Biochemist: The target is the transcription repressor NiaR, from Bacillota.

Its sequence is: MKTKERRQKILELLDNNLPQKGTDLAAALGVSRQVIVQDIAVLRAAGVNILATPQGYLLPGRENLCRRTFACRHDLAGLEQELLLMVDYGGKVIDVIVEHPLYGEIRGYLMLSSRYEVRKFVTDLKASDARPLYTLTGNGVHLHTVEASRQELLDTIEDRLARAGFLLK

The starting minibinder is: MSDLHEELEKLSKDELAFFIQQLQESGGGAQRGLSKFYKAIRKKGLDPNDPEVFVSYVREKFEEWKRRNQ

Folding the sequences together gives this model.
């Protein structure tokens, strides 16, 4: 593999916004760790903003946001806990989606990123004596699209939803 | 005693289409649209958590909408 091609692949491996250990980069590219260290030095000298952290090399910049849609079910008592789980583990709750027999999907945008926003949403529902959109389904089934900076955060959210009994499957 | 989704299924196709359209076209999104229905019913002194009351209100608004658009 030519040196310029190898350096381009290093950038591709780092473009997932996750720290990568030098040993892992070396293994992935079939070179020594010392070759990776030299490649990183050349990239940094060329102006590429690669950080050396205890967790590995990191290419900071615009995050490639990940999205996953979770199928959920719960009653009104579970509403706040479900949403707090999502935001506590780094998720932004983009929407709620419910299926309607006549029109298919009904989507409500939520855009909840924090415990404060979740609690305000729930407080506003209580103050208006309103019900969540999923009450239109009759069985509490609904979907949430959740956005996070990394897939591992979405994996954790999925696991915690499953453990709490909110996840369908 | 019935629930809201069960009572909503008793609406005609046109009544239900009107209701869903009102939710989706609501400023601030469908959740806010649903909340506006709850608030409006309560402002009339009725219980929006009674599914028959809710559905009656939807029918009333549909008939009002039809008159306005004829």
């Amino acid at each position: 593999m030519k040196t310029k091609e190898r350096r381009q692949k290093i950038l591709e491996l780092l473009d997932n916004n996750l720290p990568q250990k030098g040993t892992d980069l070396a293994a992935a590219l079939g070179v020594s760790r010392q070759v990776i260290v030299q490649d990183i030095a050349v990239l940094r000298a060329a102006g590429v903003n690669i950080l050396a952290t205890p967790q590995g090399y990191l290419l900071p910049g615009r995050e490639n946001l990940c999205r996953r849609t979770f199928a959920c079910r719960h009653d009104l008592a579970g509403l706040e806990q479900e949403l707090l789980l999502m935001v506590d583990y780094g998720g932004k709750v983009i929407d709620v989606i419910v299926e309607h027999p006549l029109y298919g999907e009904i989507r409500g945008y939520l855009m909840l990123s924090s415990r404060y926003e979740v609690r305000k949403f729930v407080t506003d529902l209580k103050a208006s004596d309103a019900r969540p959109l999923y009450t239109l389904t009759g069985n509490g089934v609904h979907l949430h699209t959740v956005e996070a900076s990394r897939q591992e955060l979405l994996d954790t959210i999925e696991d915690r939803l499953a453990r709490a009994g909110f996840l369908l499957k | 005693m019935s629930d809201l989704h069960e009572e909503l299924e008793k609406l005609s196709k046109d009544e239900l289409a009107f209701f869903i359209q009102q939710l989706q076209e609501s400023g601030g999104g469908a959740q806010r649209g649903l909340s506006k229905f709850y608030k409006a019913i309560r402002k009339k002194g009725l219980d929006p958590n009674d599914p028959e009351v809710f559905v009656s209100y939807v029918r009333e608004k549909f008939e009002e909408w039809k008159r306005r658009n004829q």

Structural biologist: Every structure and outcome here is a computed prediction, not a laboratory measurement.

Biochemist: The first trial is K39Y, in the binder's third helix, where Lys39 rests against target Ser128. Does it cost us any binding?

Structural biologist: No, predicted binding holds. Tyr39 finds no lasting partner, which suggests that the lysine's contact matters little. The starting design remains the parent sequence, the best so far and the basis for the next replacement.

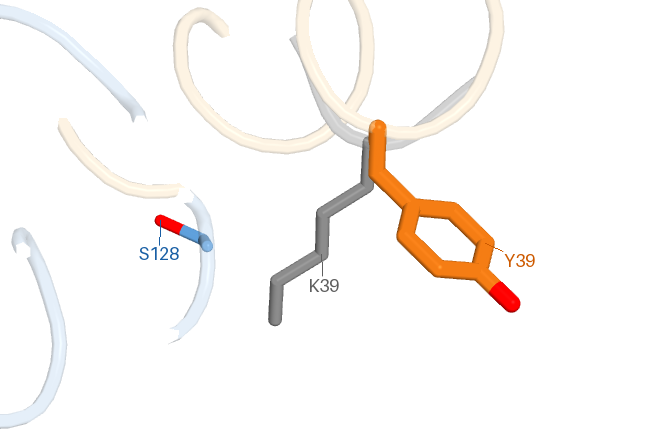
K39Y beside target Ser128, with the old side chain gray, the new one orange and the target blue. Here and below, any dashes link polar atoms that lie close in one sampled model; only those that persist from model to model count as bonds in the text.

Biochemist: Binder Tyr38 lies against target Ala130 and Arg131. True or false: the Y38N variant binds less tightly than the parent sequence.

Structural biologist: True, as predicted here. The variant has no reliable placement on the target, so lost ring packing is only a possible explanation. Tyr38 stays.

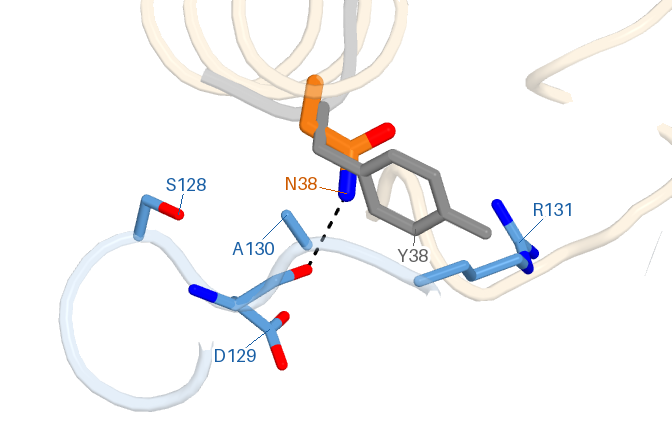
Y38N with target residues Ser128 through Arg131.

Biochemist: Gly27, in a binder loop, has no stable contact with the target. Does G27E hurt binding?

Structural biologist: No, it is predicted to help. Glu27 forms a salt bridge with target Arg33, hydrogen-bonds to the backbone of Gly22 and leans on Tyr57. These additions probably outweigh binder Phe19 losing touch with target Leu136. G27E joins the parent sequence.

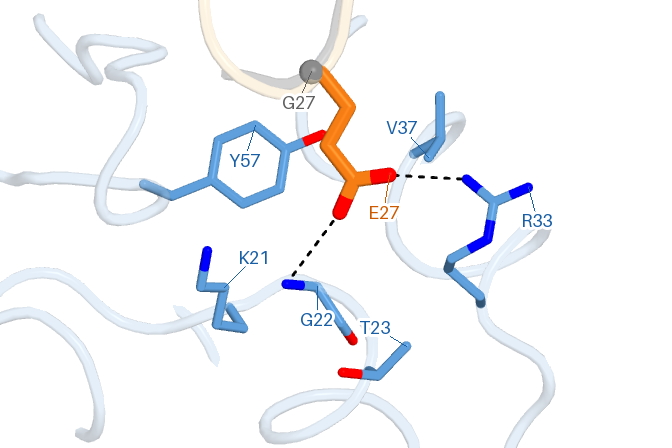
G27E near target Gly22, Arg33 and Tyr57, with the old binder laid onto the new pose.

Biochemist: Ala17, in the binder's second helix, touches target Tyr103. How do you rate A17F?

Structural biologist: Most likely beneficial, by the prediction. Phe17 meets the same tyrosine, presumably offering it more surface than a methyl group can. Binder Gln24 gains a hydrogen bond to that tyrosine, and Phe19 returns to target Leu136, though binder His5 loses its bond to the backbone of target Thr137. A17F is kept.

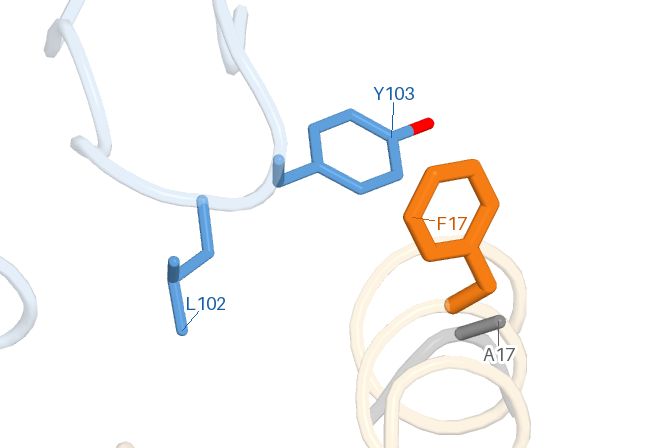
A17F beside target Leu102 and Tyr103.

Biochemist: In that helix, Leu16 contacts target His100 and Leu102, while binder Leu23 grazes target Leu133 and Leu136. With L16F and L23Q together, does the binder become less sticky?

Structural biologist: Yes, far less sticky in the prediction, with no dependable bound arrangement. Crowding at 16 or added polarity at 23 could be responsible, but I can't separate them. Both leucines stay.

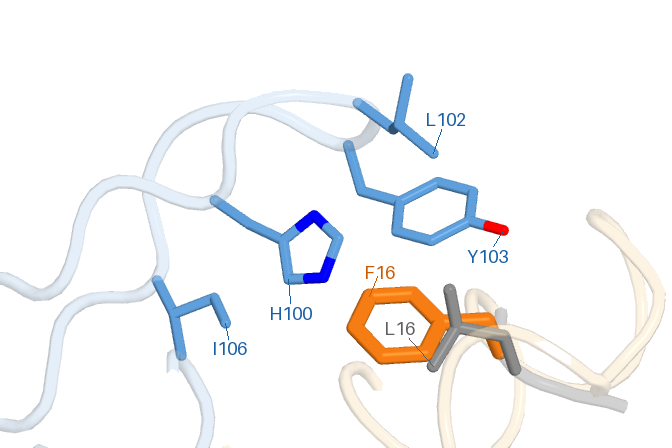
L16F among target His100, Leu102, Tyr103 and Ile106.

Biochemist: Asn49, in a binder loop, hydrogen-bonds to target Arg131. Does N49E cost us anything?

Structural biologist: Yes, predicted binding drops, even though Glu49 makes a salt bridge with that arginine. The contacts don't explain the loss, and Asn49 stays.

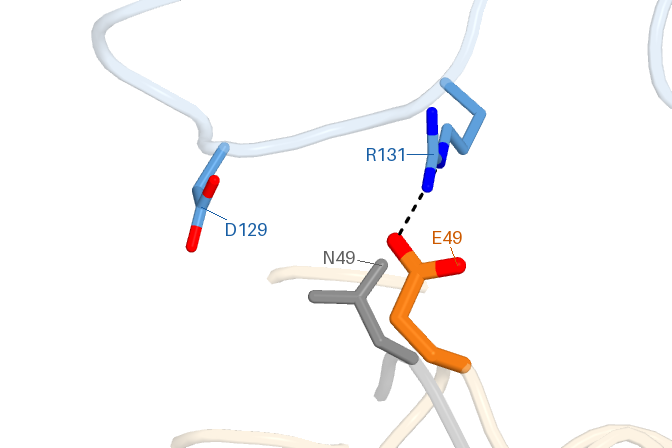
N49E with target Asp129 and Arg131.

Biochemist: Ser35, in the binder's third helix, hydrogen-bonds to target Ser128. True or false: S35I loosens binding.

Structural biologist: False; computed binding is roughly equal. Ile35 nestles against target Leu125 and Ala130. Target Asp129 gains hydrogen bonds from binder Asn49 but loses contact with binder Arg42. It looks like an even trade, and the parent sequence is unchanged.

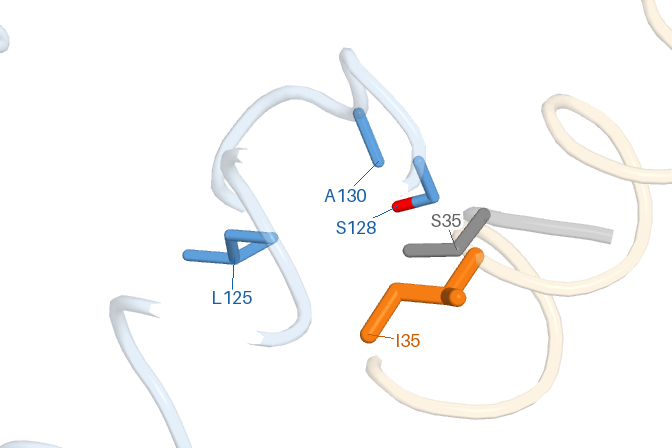
S35I near target Leu125, Ser128 and Ala130.

Biochemist: Y38F removes the hydroxyl from binder Tyr38, which sits against target Ala130 and Arg131. Does that hurt?

Structural biologist: Yes, it hurts predicted binding. The ring keeps both partners, but binder Ser35 loses its bond to target Ser128, and binder Arg42 leaves target Asp129. A polar group at 38 may help seat this stretch of helix. Y38F is dropped.

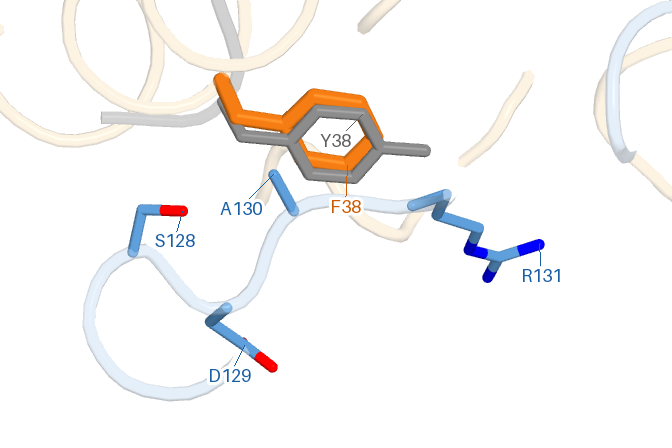
Y38F alongside target residues Ser128 through Arg131.

Biochemist: Now rate R32Y with Y38N. In the third helix, binder Arg32 sits near the like charge of target Lys21, and binder Tyr38 still meets target Ala130 and Arg131.

Structural biologist: The pair is predicted to be beneficial, and both are carried forward. Tyr32 contacts target Pro54, Phe121, Asp124 and Leu125, hydrogen-bonding to the aspartate, while binder Asn38 bonds to the target backbone at Ser128 and Asp129. Binder Leu4 and Pro48 also reach target Arg131, and binder Phe17 adds target Leu102. Trading repulsion for packing plausibly helps. Y38N alone fares worse in an earlier parent sequence, so its effect seems to depend on its surroundings.

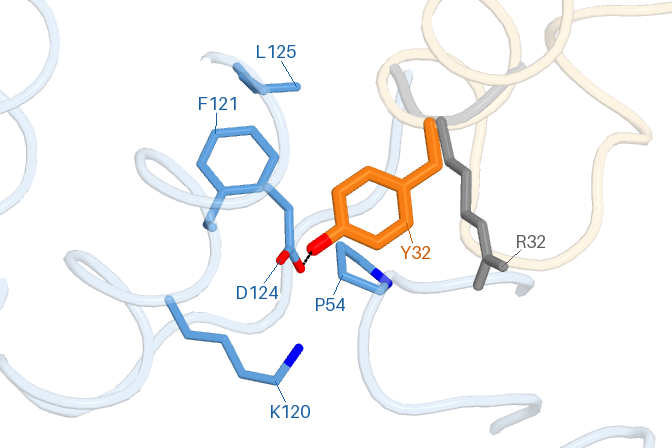
R32Y among target Pro54, Phe121, Asp124 and Leu125.

Biochemist: So binder Phe17 covers target Leu102 and Tyr103, and binder Asn38 holds the target backbone. With F17M and N38H, is the binder less sticky?

Structural biologist: Yes, it is expected to be much less sticky. Met17 retains only target Tyr103. His38 swaps the backbone bonds for contact with target Ala130 and Arg131, including a hydrogen bond to the latter. Binder Leu8, Gln24 and Tyr32 also lose contacts, suggesting a wider shift that either replacement could cause. Neither is kept.

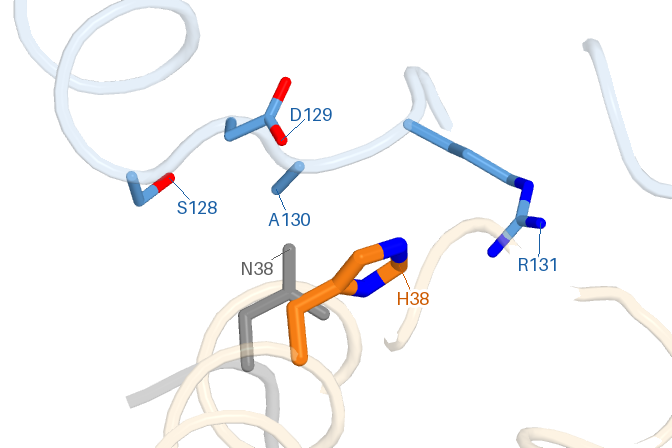
N38H with target residues Ser128 through Arg131.

Biochemist: Does F17I alone cost us binding, in place of the ring against target Leu102 and Tyr103?

Structural biologist: Yes, the predicted loss is large. Ile17 touches only the tyrosine, binder Gln24 loses a bond to the backbone of target Arg107, and binder Tyr32 parts from target Leu125. A side chain branched close to the backbone may fit poorly in this helix. Phe17 stays.

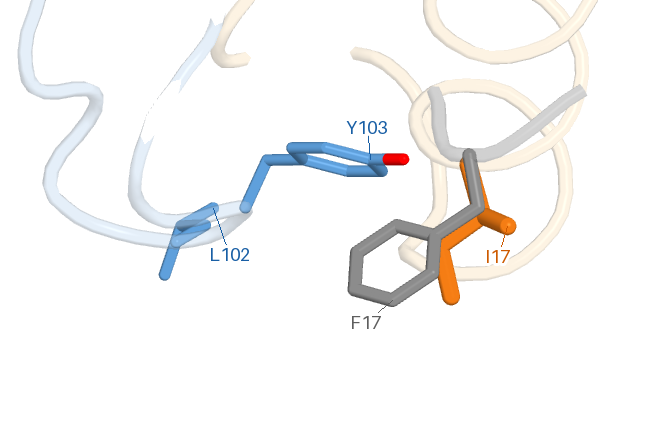
F17I beside target Leu102 and Tyr103.

Biochemist: Binder Gln24 hydrogen-bonds to target Tyr103 and the Arg107 backbone, while binder Glu27 engages target Gly22, Arg33 and Tyr57. True or false: Q24M with E27F binds less tightly.

Structural biologist: True, far less tightly as modelled, and no convincing complex emerges. These hydrophobic side chains cannot reproduce the hydrogen bonds and salt bridge, a likely cause, though each one's share is unknown. Both are discarded.

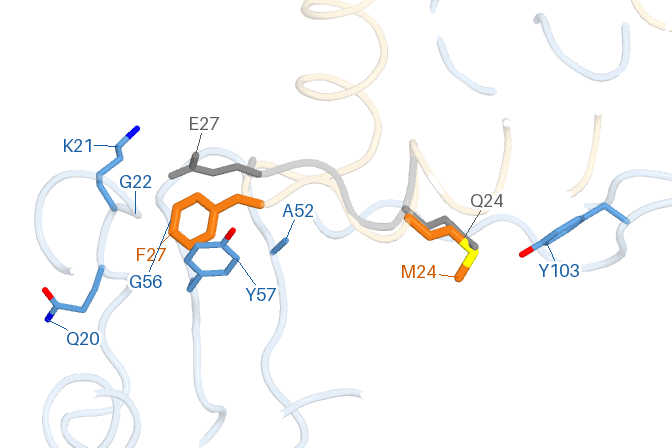
E27F and Q24M near target Gly22, Tyr57 and Tyr103, with the variant laid onto the earlier design's pose.

Biochemist: Leu8, in the binder's first helix, leans on target Leu136. Does L8D hurt?

Structural biologist: Yes, it badly hurts predicted binding and leaves the binder's placement uncertain. Burying a charge against a leucine is probably costly, and aspartate may also weaken the helix. Leu8 stays.

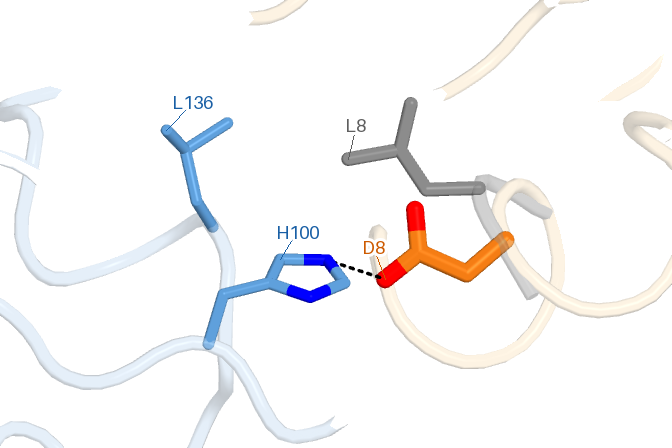
L8D near target His100 and Leu136.

Biochemist: Binder Ile20 touches target Tyr103 and Ile106, and binder Leu34 touches target Leu133. How do you rate I20F with L34Y?

Structural biologist: Most likely harmful, going by the prediction. Phe20 adds target His100 and Leu136, and Tyr34 adds target Arg131, Leu136 and a hydrogen bond to Thr135. But binder Gln24 and Asn38 lose hydrogen bonds, and Tyr32 loses some packing. The extra bulk may displace more useful contacts. Neither replacement is kept.

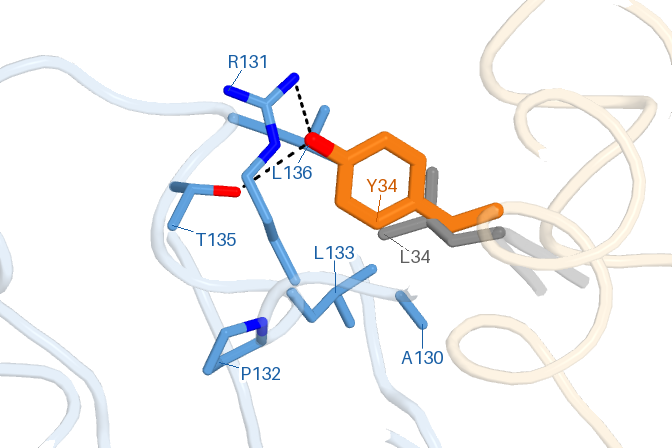
L34Y among target Arg131, Leu133, Thr135 and Leu136.

Biochemist: Binder Lys10, in the first helix, has no regular target partner, while Ser35 bonds to target Ser128. With K10R and S35I, does the binder become less sticky?

Structural biologist: No, it is predicted to be stickier, and both enter the parent sequence. Arg10 also lacks a steady partner, while Ile35 fits against target Asp124, Leu125 and Ala130. Binder Ser2 and Leu4 gain contacts as Phe19, Tyr32 and Leu34 lose some. The new packing may help, but S35I alone is neutral in an earlier parent sequence, so neither replacement can take the credit.

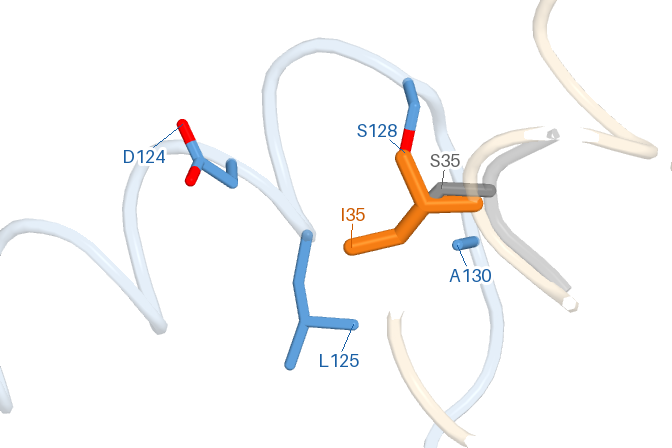
S35I with target Asp124, Leu125, Ser128 and Ala130.

Biochemist: Binder Tyr32 now lies against target Pro54, Phe121 and Asp124, with a hydrogen bond to the aspartate. Does Y32T cost us anything?

Structural biologist: Yes, modelled binding weakens. Thr32 only brushes the proline and is probably too short to span this patch. Tyr32 stays.

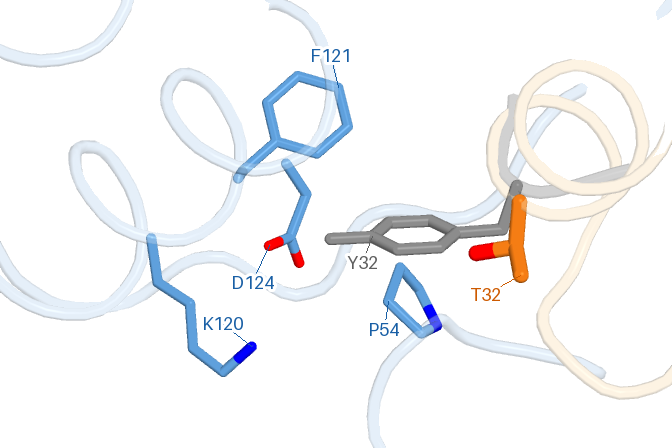
Y32T near target Pro54, Phe121 and Asp124.

Biochemist: Binder Asp3, ahead of the first helix, skims target Arg131, Thr135 and Gly138, and binder Phe17 rests on target Leu102 and Tyr103. True or false: D3P with F17L binds less tightly.

Structural biologist: True, according to the prediction. Pro3 just grazes target Arg131, and Leu17 keeps only target Tyr103. Binder Leu16 also loses target His100. Removing the ring is a plausible cause, though the proline may contribute. Both are set aside.

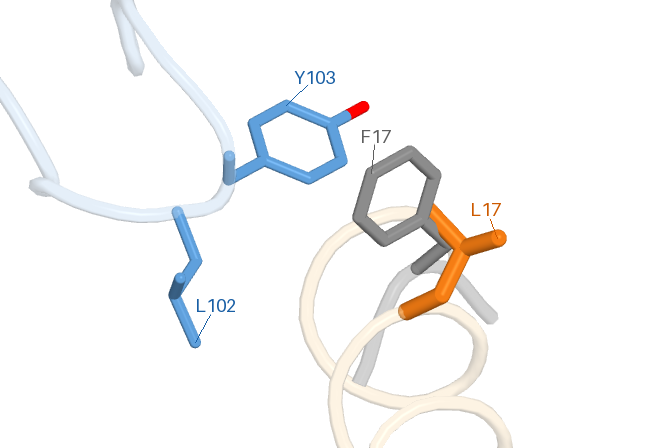
F17L beside target Leu102 and Tyr103.

Biochemist: Gln31, in the binder's third helix, sits among target Phe121, Leu125, Pro132 and Leu133, hydrogen-bonding to the backbone of Arg131 and Leu133. Does Q31I hurt?

Structural biologist: Yes, predicted binding suffers greatly. Ile31 keeps target Phe121 but otherwise meets Val96, Gly108 and Leu110, while binder Leu8 and Ile35 lose contacts. Despite its oily surroundings, this position seems to need an amide to satisfy the target backbone. Gln31 stays.

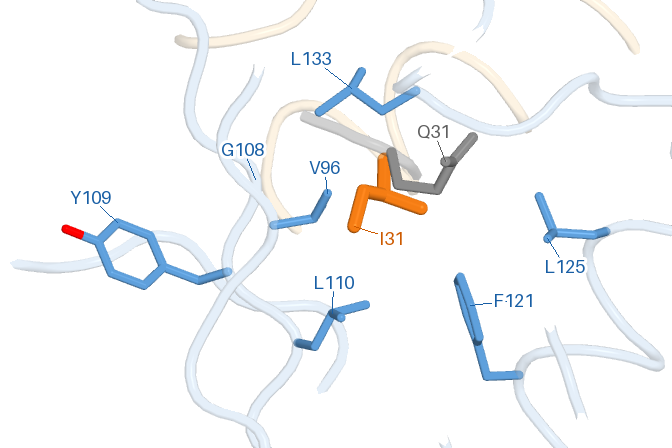
Q31I among target Val96, Gly108, Leu110, Phe121 and Leu133.

Biochemist: Rate F17A, which takes the binder's ring off target Leu102 and Tyr103.

Structural biologist: Most likely harmful, as computed. Ala17 reaches only the tyrosine. Binder Lys13 and Leu16 pick up that tyrosine too, but Ile20 loses it, and Leu16 leaves target His100 and Leu102. The ring seems to organize its neighbours' packing, and Phe17 stays.

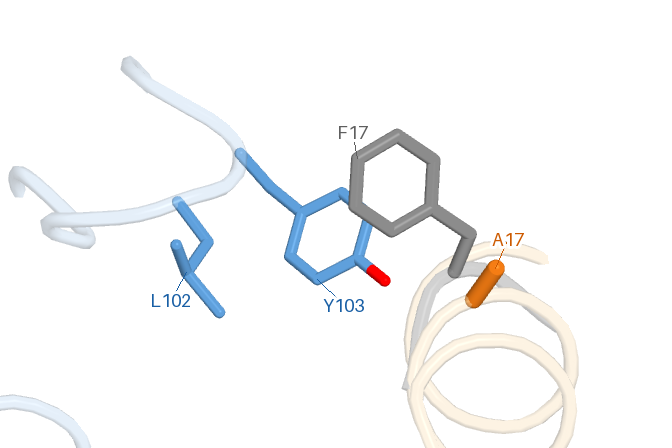
F17A beside target Leu102 and Tyr103.

Biochemist: Which design is best overall?

Structural biologist: The one carrying K10R, A17F, G27E, R32Y, S35I and Y38N. It is predicted to bind far better than the start, with a confidently modelled interface.

Its sequence is: MSDLHEELERLSKDELFFFIQQLQESEGGAQYGLIKFNKAIRKKGLDPNDPEVFVSYVREKFEEWKRRNQ

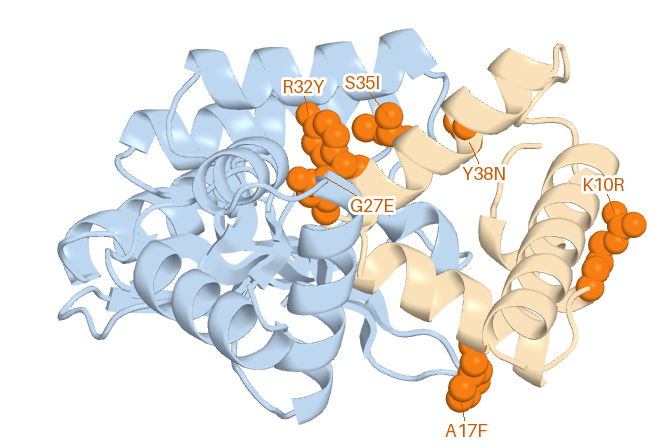
The whole final complex, with the target pale blue, the binder pale orange and the side chains that differ from the start as orange spheres.

Biochemist: What does this target want from a binder?

Structural biologist: The predictions favor hydrophobic packing from the first two helices: binder Leu8 on target Leu136, and binder Leu16, Phe17 and Ile20 over target His100, Leu102, Tyr103 and Ile106. At 17, the aromatic ring outperforms alanine and isoleucine in direct comparisons.

They also favor well-placed polar groups: an acid at 27 for target Arg33, glutamine at 31 for the target backbone, and tyrosine at 32 to combine packing with a bond to target Asp124. Binder Asn49 does better than glutamate. Binder Gln24, Ile35 and Asn38 fit well too, though their support comes from paired replacements.

They disfavor a charge at 8, isoleucine at 17 or 31, a short side chain at 32, and stripping the polar groups from 24 and 27 together. Enlarging 20 and 34 together also fares poorly, as does L16F with L23Q. Added contacts appear worthwhile only when they outweigh those they disturb.